The starting design is a 75-residue minibinder that lays two helices against its target, a helix-turn-helix protein from Eubacteriales.

Starting design: MSRRARRRLARGLDIIAEDLRAIAARLEAAGDSPETRDLAEIVRNLALELARYAEKYGDEEQAREIRRLARLFEN

Target: MNMEIKDRIKELRESTGMNRKEFCEYFGIPYRTVTEWERGTRKMPDYVFRLLAYKIKMENFAGKEEANEESDN

The predicted pose of the binder on its target:
Amino acid sequence: MNMEIKDRIKELRESTGMNRKEFCEYFGIPYRTVTEWERGTRKMPDYVFRLLAYKIKMENFAGKEEANEESDN
Amino acid sequence: MSRRARRRLARGLDIIAEDLRAIAARLEAAGDSPETRDLAEIVRNLALELARYAEKYGDEEQAREIRRLARLFEN
């Protein structure tokens, strides 16, 4: 409830199990950008956060579908 | 994937298309700068990946729309 955007983006990244380097390489985001967002020295726009969160949700769905298909084939 | 999961995915893809239109307008209004170019590239890459998900798990019309919107962020 009282979380600021810098805390929310850090929590989002940690939910993927990735460190900053892995996260940046996976999502194609500059390392400096993620570092500054998490430190709060650069404000992350809310719309960028929403878009990134949706991509992570869709990757979770995609991961489940591929695992099911692979196990049966 | 279940019918419920597919329906949630389709709704998410529609919301994303609305968001992409709004993001393009906000970046255009903010003007050309290193910061807006960095943000545009991030958004473009995310949009292209989401279009791939729409091709695989959504429908072709959604995928086409998301790909079209991703072009708004090309330099």
């Amino acid at each position: 409830m009282n979380m600021e955007i810098k805390d929310r983006i850090k929590e989002l990244r940690e939910s993927t199990g990735m460190n900053r380097k892995e996260f940046c390489e996976y999502f194609g985001i500059p390392y400096r950008t993620v570092t500054e967002w998490e430190r709060g020295t650069r404000k992350m726009p809310d719309y960028v956060f929403r878009l990134l969160a949706y991509k992570i949700k869709m990757e979770n769905f995609a991961g489940k579908e591929e695992a099911n298909e692979e196990s049966d084939n | 994937m279940s019918r419920r999961a597919r329906r949630r995915l389709a709704r998410g893809l529609d919301i994303i298309a609305e968001d992409l239109r709004a993001i393009a307008a906000r970046l255009e209004a903010a003007g050309d700068s290193p910061e807006t170019r960095d943000l545009a590239e991030i958004v473009r890459n995310l949009a292209l990946e989401l279009a791939r998900y729409a091709e695989k798990y959504g429908d072709e019309e959604q995928a086409r729309e998301i790909r079209r919107l991703a072009r708004l962020f090309e330099n």

On the binder's first helix, Ile16, Leu20 and Ile23 gather around target Leu51. The second helix runs from target Pro45 and Trp37 past Leu51 to Lys55, Met58 and Ala62. All structures and outcomes here are computed, and none is confirmed by experiment.

Each mutation is made in the reference, the best design so far. Residues belong to the binder unless assigned to the target.

## Design 1: Asn45Tyr

Problem: Should Asn45Tyr get priority when choosing binders to make?

Solution: Not particularly; predicted binding is about unchanged. On the second helix, Asn45 only grazes target Gly28, whereas tyrosine meets target Phe27 and hydrogen-bonds to the backbone of target Tyr26. Contacts elsewhere come and go, with no net benefit, and the starting design remains the reference.

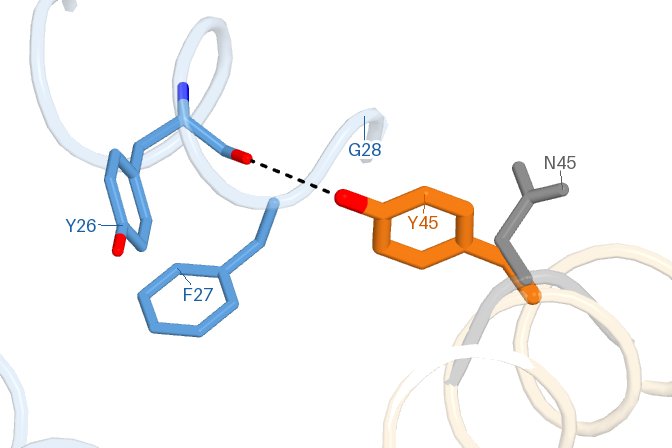
Asn45Tyr, with the old side chain in gray, the new in orange, and target Tyr26, Phe27 and Gly28 in blue. Here and below, any dashes link polar atoms that lie close in one sampled model; the text counts only contacts that most of the models share.

## Design 2: Leu50Tyr

Problem: Is Leu50Tyr expected to enhance or reduce affinity?

Solution: It is expected to enhance it. Leu50, on the second helix, rests against target Lys55. Tyrosine also reaches target Leu51, Tyr54 and Met58, and hydrogen-bonds to the backbone of target Leu51 and Lys55. The ring probably fills more space while its hydroxyl anchors it. Salt bridges also appear from Glu35 and Asp38 to target Arg42, and from Glu49 to target Lys55. This becomes the reference.

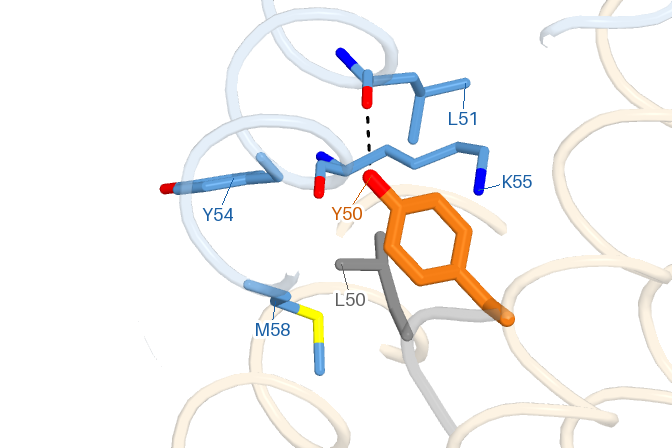
Leu50Tyr among target Leu51, Tyr54, Lys55 and Met58.

## Design 3: Leu20Val

Problem: Would Leu20Val be a step backward?

Solution: Yes, modelled binding worsens. Leu20 presses on target Leu51, which the shorter valine scarcely reaches. Neighboring Ile16 loses that residue too, suggesting that leucine's length holds this hydrophobic cluster together.

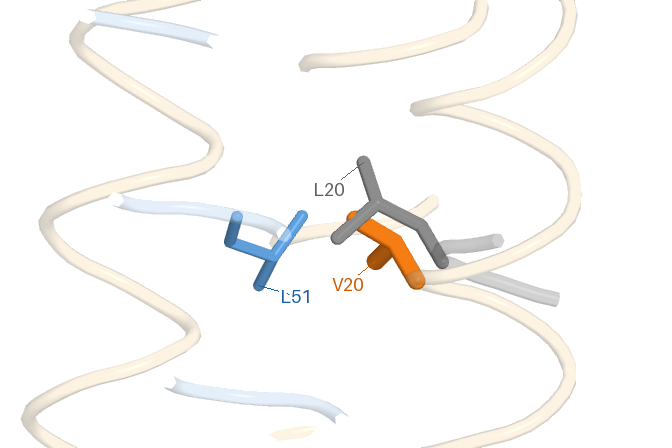
Leu20Val beside target Leu51.

## Design 4: Leu20Lys

Problem: Does Leu20Lys deserve priority?

Solution: No, predicted binding falls sharply. Leucine covers target Leu51, but with lysine the binder cannot be placed reliably. The likely cause is the cost of burying a charge against a nonpolar surface.

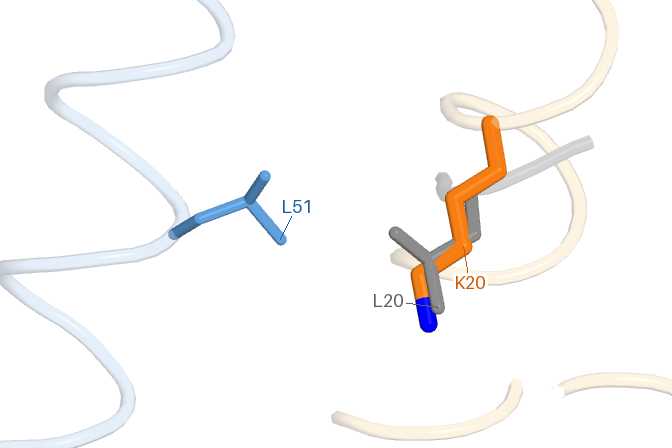
Leu20Lys with target Leu51.

## Design 5: Glu35Arg

Problem: Should Glu35Arg raise or lower affinity?

Solution: It is expected to lower it. Glu35, early in the second helix, forms a salt bridge with target Arg42. Arginine puts a positive charge there instead, presumably turning attraction into repulsion.

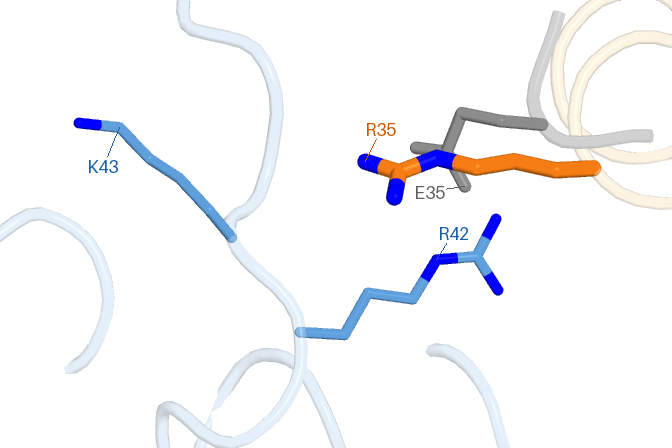
Glu35Arg near target Arg42 and Lys43.

## Design 6: Leu39Glu

Problem: Would Leu39Glu set the binder back?

Solution: No, the prediction is more like standing still. Both side chains lie against target Pro45, though Glu35 loses its salt bridge to target Arg42. This second-helix site may be open enough for the carboxylate to stay in water.

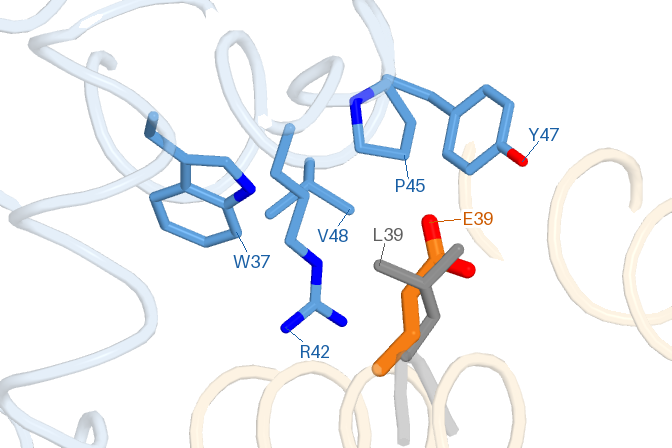
Leu39Glu with target Trp37, Arg42, Pro45, Tyr47 and Val48.

## Design 7: Leu46Phe

Problem: Is Leu46Phe worth prioritizing?

Solution: There is no particular reason; computed binding stays about level. Midway along the second helix, Leu46 touches target Leu51 and Leu52. Phenylalanine keeps these and adds target Ile29 and Lys55, so the site appears to accept extra bulk without rewarding it.

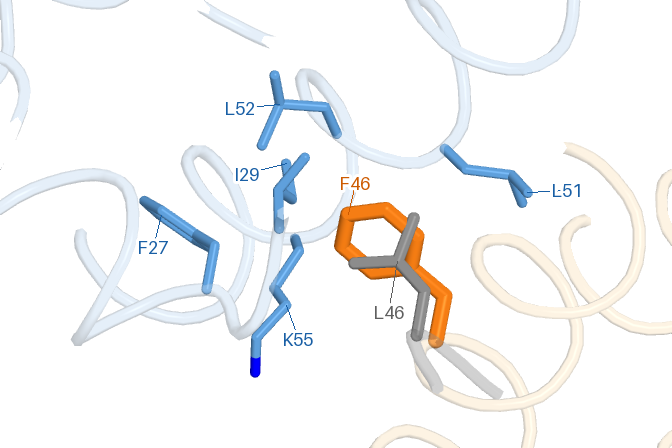
Leu46Phe among target Phe27, Ile29, Leu51, Leu52 and Lys55.

## Design 8: Ile42Met

Problem: Is Ile42Met likely to be affinity-enhancing or affinity-reducing?

Solution: It is expected to be strongly reducing. Ile42, on the second helix, nestles against target Ile29 and Trp37, while methionine yields no trustworthy arrangement of the complex. Both are hydrophobic, so isoleucine's compact, branched shape is probably what matters.

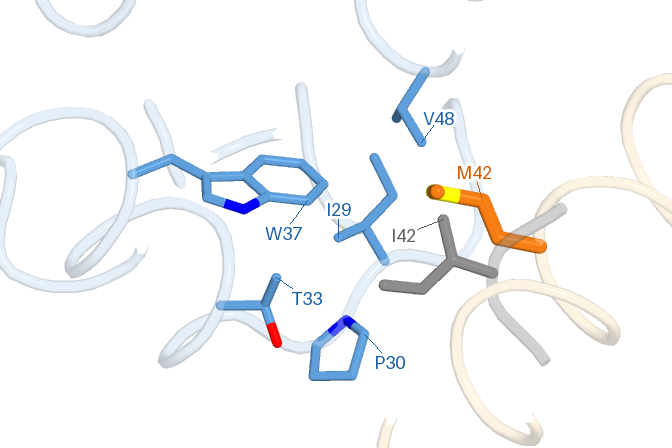
Ile42Met with target Ile29, Pro30, Thr33, Trp37 and Val48.

## Design 9: Leu27Ser

Problem: Would Leu27Ser lose ground?

Solution: No, predicted binding holds roughly steady. Late in the first helix, Leu27 merely brushes target Tyr47, and serine makes no lasting contact. Ile15 also slips off target Tyr54, but neither contact seems to contribute much.

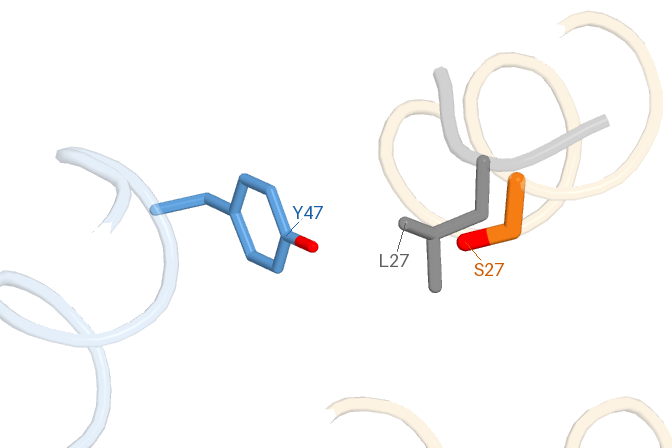
Leu27Ser near target Tyr47.

## Design 10: Tyr53Glu

Problem: Should Tyr53Glu move up the list of binders to make?

Solution: No, move it down; predicted binding falls. Tyr53, on the second helix, lies over target Met58 and Glu59 and hydrogen-bonds to the latter. Glutamate gains a salt bridge to target Lys55, but lost ring packing and repulsion from target Glu59 apparently outweigh it.

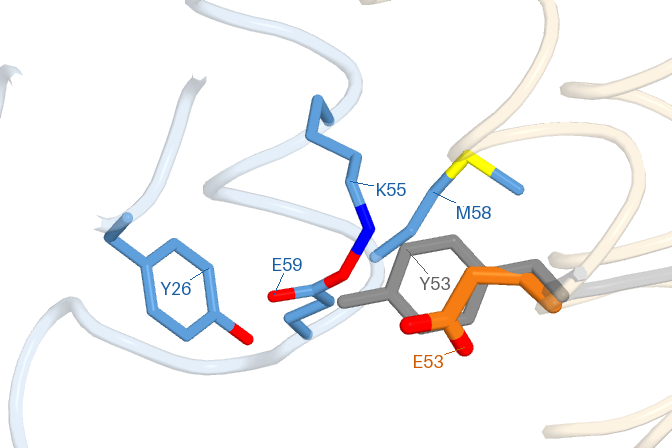
Tyr53Glu with target Tyr26, Lys55, Met58 and Glu59.

## Design 11: Tyr50Trp

Problem: Is Tyr50Trp expected to strengthen or weaken binding?

Solution: It is expected to weaken it. Tyrosine fits among target Leu51, Tyr54, Lys55 and Met58, whereas tryptophan leaves the binder's placement uncertain. The larger ring may not fit, and it lacks the hydroxyl that bonds to the target backbone.

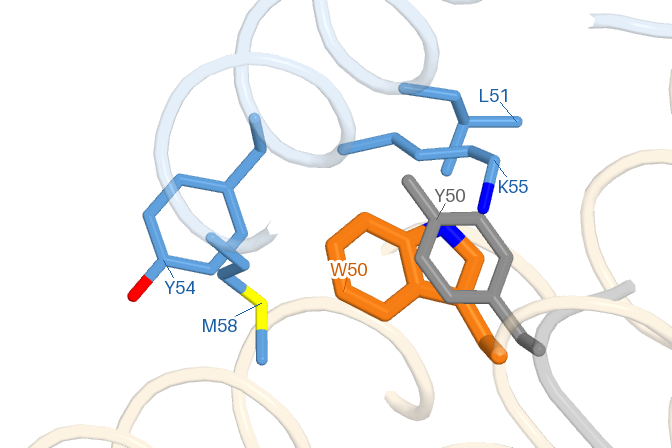
Tyr50Trp among target Leu51, Tyr54, Lys55 and Met58.

## Design 12: Ile16Tyr

Problem: Would Ile16Tyr be a setback?

Solution: Yes, computed binding worsens. Ile16 sits against target Leu51 and Tyr54. The tyrosine design gives no dependable structure to inspect, but a bulky ring with a polar tip plausibly crowds this nonpolar patch.

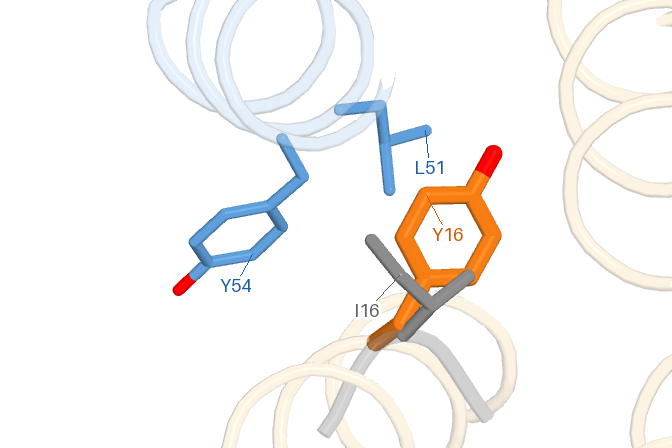
Ile16Tyr beside target Leu51 and Tyr54.

## Design 13: Tyr53Phe

Problem: Does Tyr53Phe merit priority?

Solution: Yes, predicted binding rises greatly. Phenylalanine gives up the hydrogen bond to target Glu59, keeps its ring on target Met58 and Glu59, and also reaches target Ala62. Met1 meets target Glu65, while some contacts lapse, including Glu49's salt bridge to target Lys55. The site seems to favor a nonpolar ring, perhaps because removing water from the hydroxyl costs more than its bond repays. The reference now carries Leu50Tyr/Tyr53Phe.

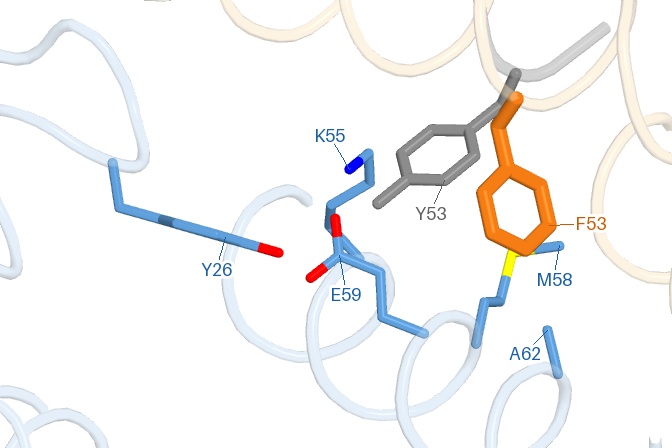
Tyr53Phe with target Tyr26, Lys55, Met58, Glu59 and Ala62.

## Design 14: Glu49Gly

Problem: Should Glu49Gly enhance or reduce affinity?

Solution: It is predicted to enhance it. At this second-helix position, glutamate and glycine alike only skim target Lys55. Elsewhere, Leu46 gains target Phe27, and Arg8 comes near the similarly charged target Lys57. These contacts do not clearly explain the gain. The reference becomes Glu49Gly/Leu50Tyr/Tyr53Phe.

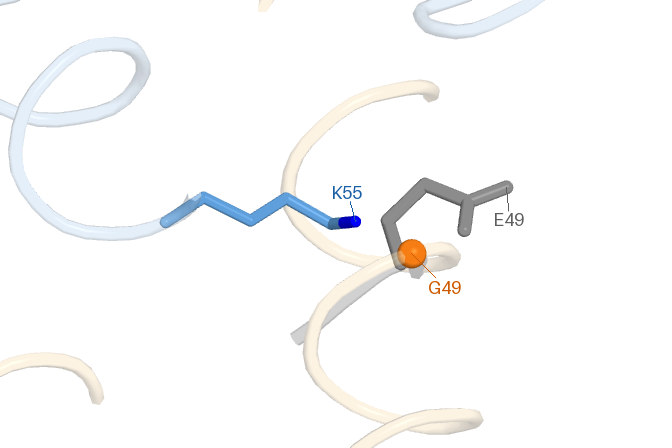
Glu49Gly beside target Lys55.

## Design 15: Ile23Trp

Problem: Would Ile23Trp be a step backward?

Solution: Yes, a large one in modelled binding. Ile23 spans target Tyr47 and Leu51 from the first helix, but tryptophan retains only the former. Its broad ring is probably too large to settle against both.

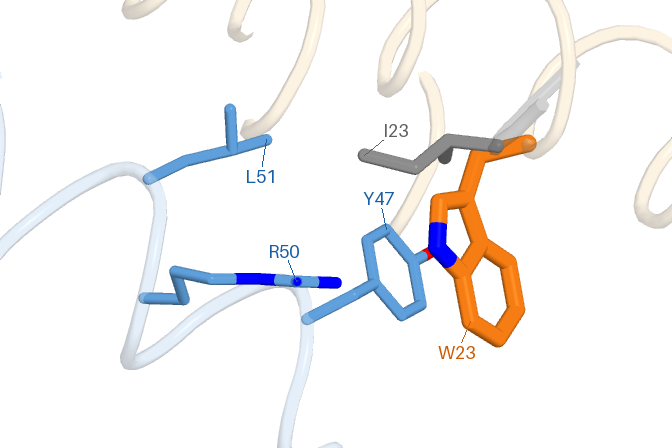
Ile23Trp with target Tyr47, Arg50 and Leu51.

## Design 16: Leu46Gly

Problem: Should Leu46Gly be prioritized?

Solution: Not especially; predicted binding is much the same. Leu46 now leans on target Phe27 and Leu51, which glycine hardly reaches. Leu20 and Ile23 also lose target Leu51, while Phe53 gains target Lys55 and Arg8 moves away from target Lys57. These shifts may offset one another. With phenylalanine also neutral, side-chain size seems to matter little here.

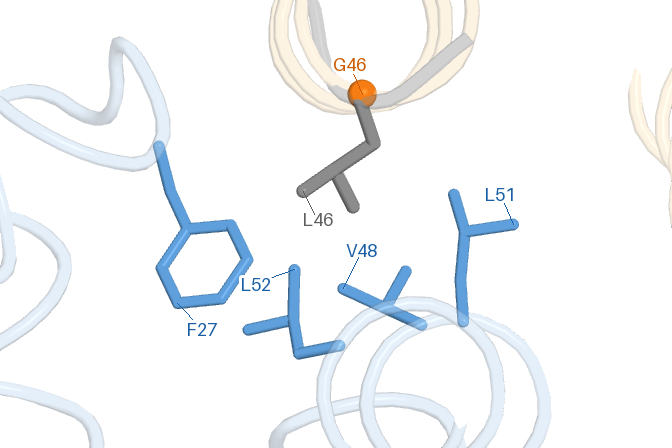
Leu46Gly with target Phe27, Val48, Leu51 and Leu52.

## What the predictions favor

The best design is Glu49Gly/Leu50Tyr/Tyr53Phe, predicted to bind far better than the start.

Its sequence: MSRRARRRLARGLDIIAEDLRAIAARLEAAGDSPETRDLAEIVRNLALGYARFAEKYGDEEQAREIRRLARLFEN

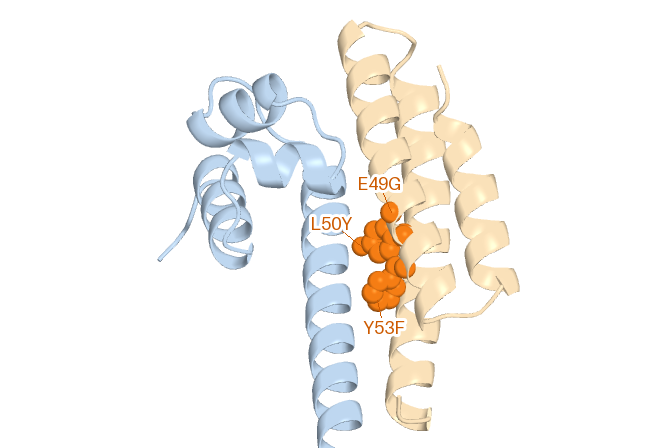
The whole final complex, with the target in pale blue, the binder in pale orange and the side chains changed from the start as orange spheres.

The predictions favor aromatic rings along the target helix from Leu51 to Ala62: tyrosine at binder position 50, where it can hydrogen-bond to the backbone, and phenylalanine at 53. They also favor closely fitted aliphatic side chains, with Ile16, Leu20 and Ile23 around target Leu51 and Ile42 against target Ile29 and Trp37. Glutamate suits position 35 better than arginine, and glycine outperforms glutamate at 49 for unclear reasons. Positions 27, 39, 45 and 46 tolerate the mutations tried.

The changes to avoid, as modelled, are large rings at 16 and 23, tryptophan at 50, a shorter or charged side chain at 20, flexible methionine at 42, and like charges facing target Arg42 or Glu59.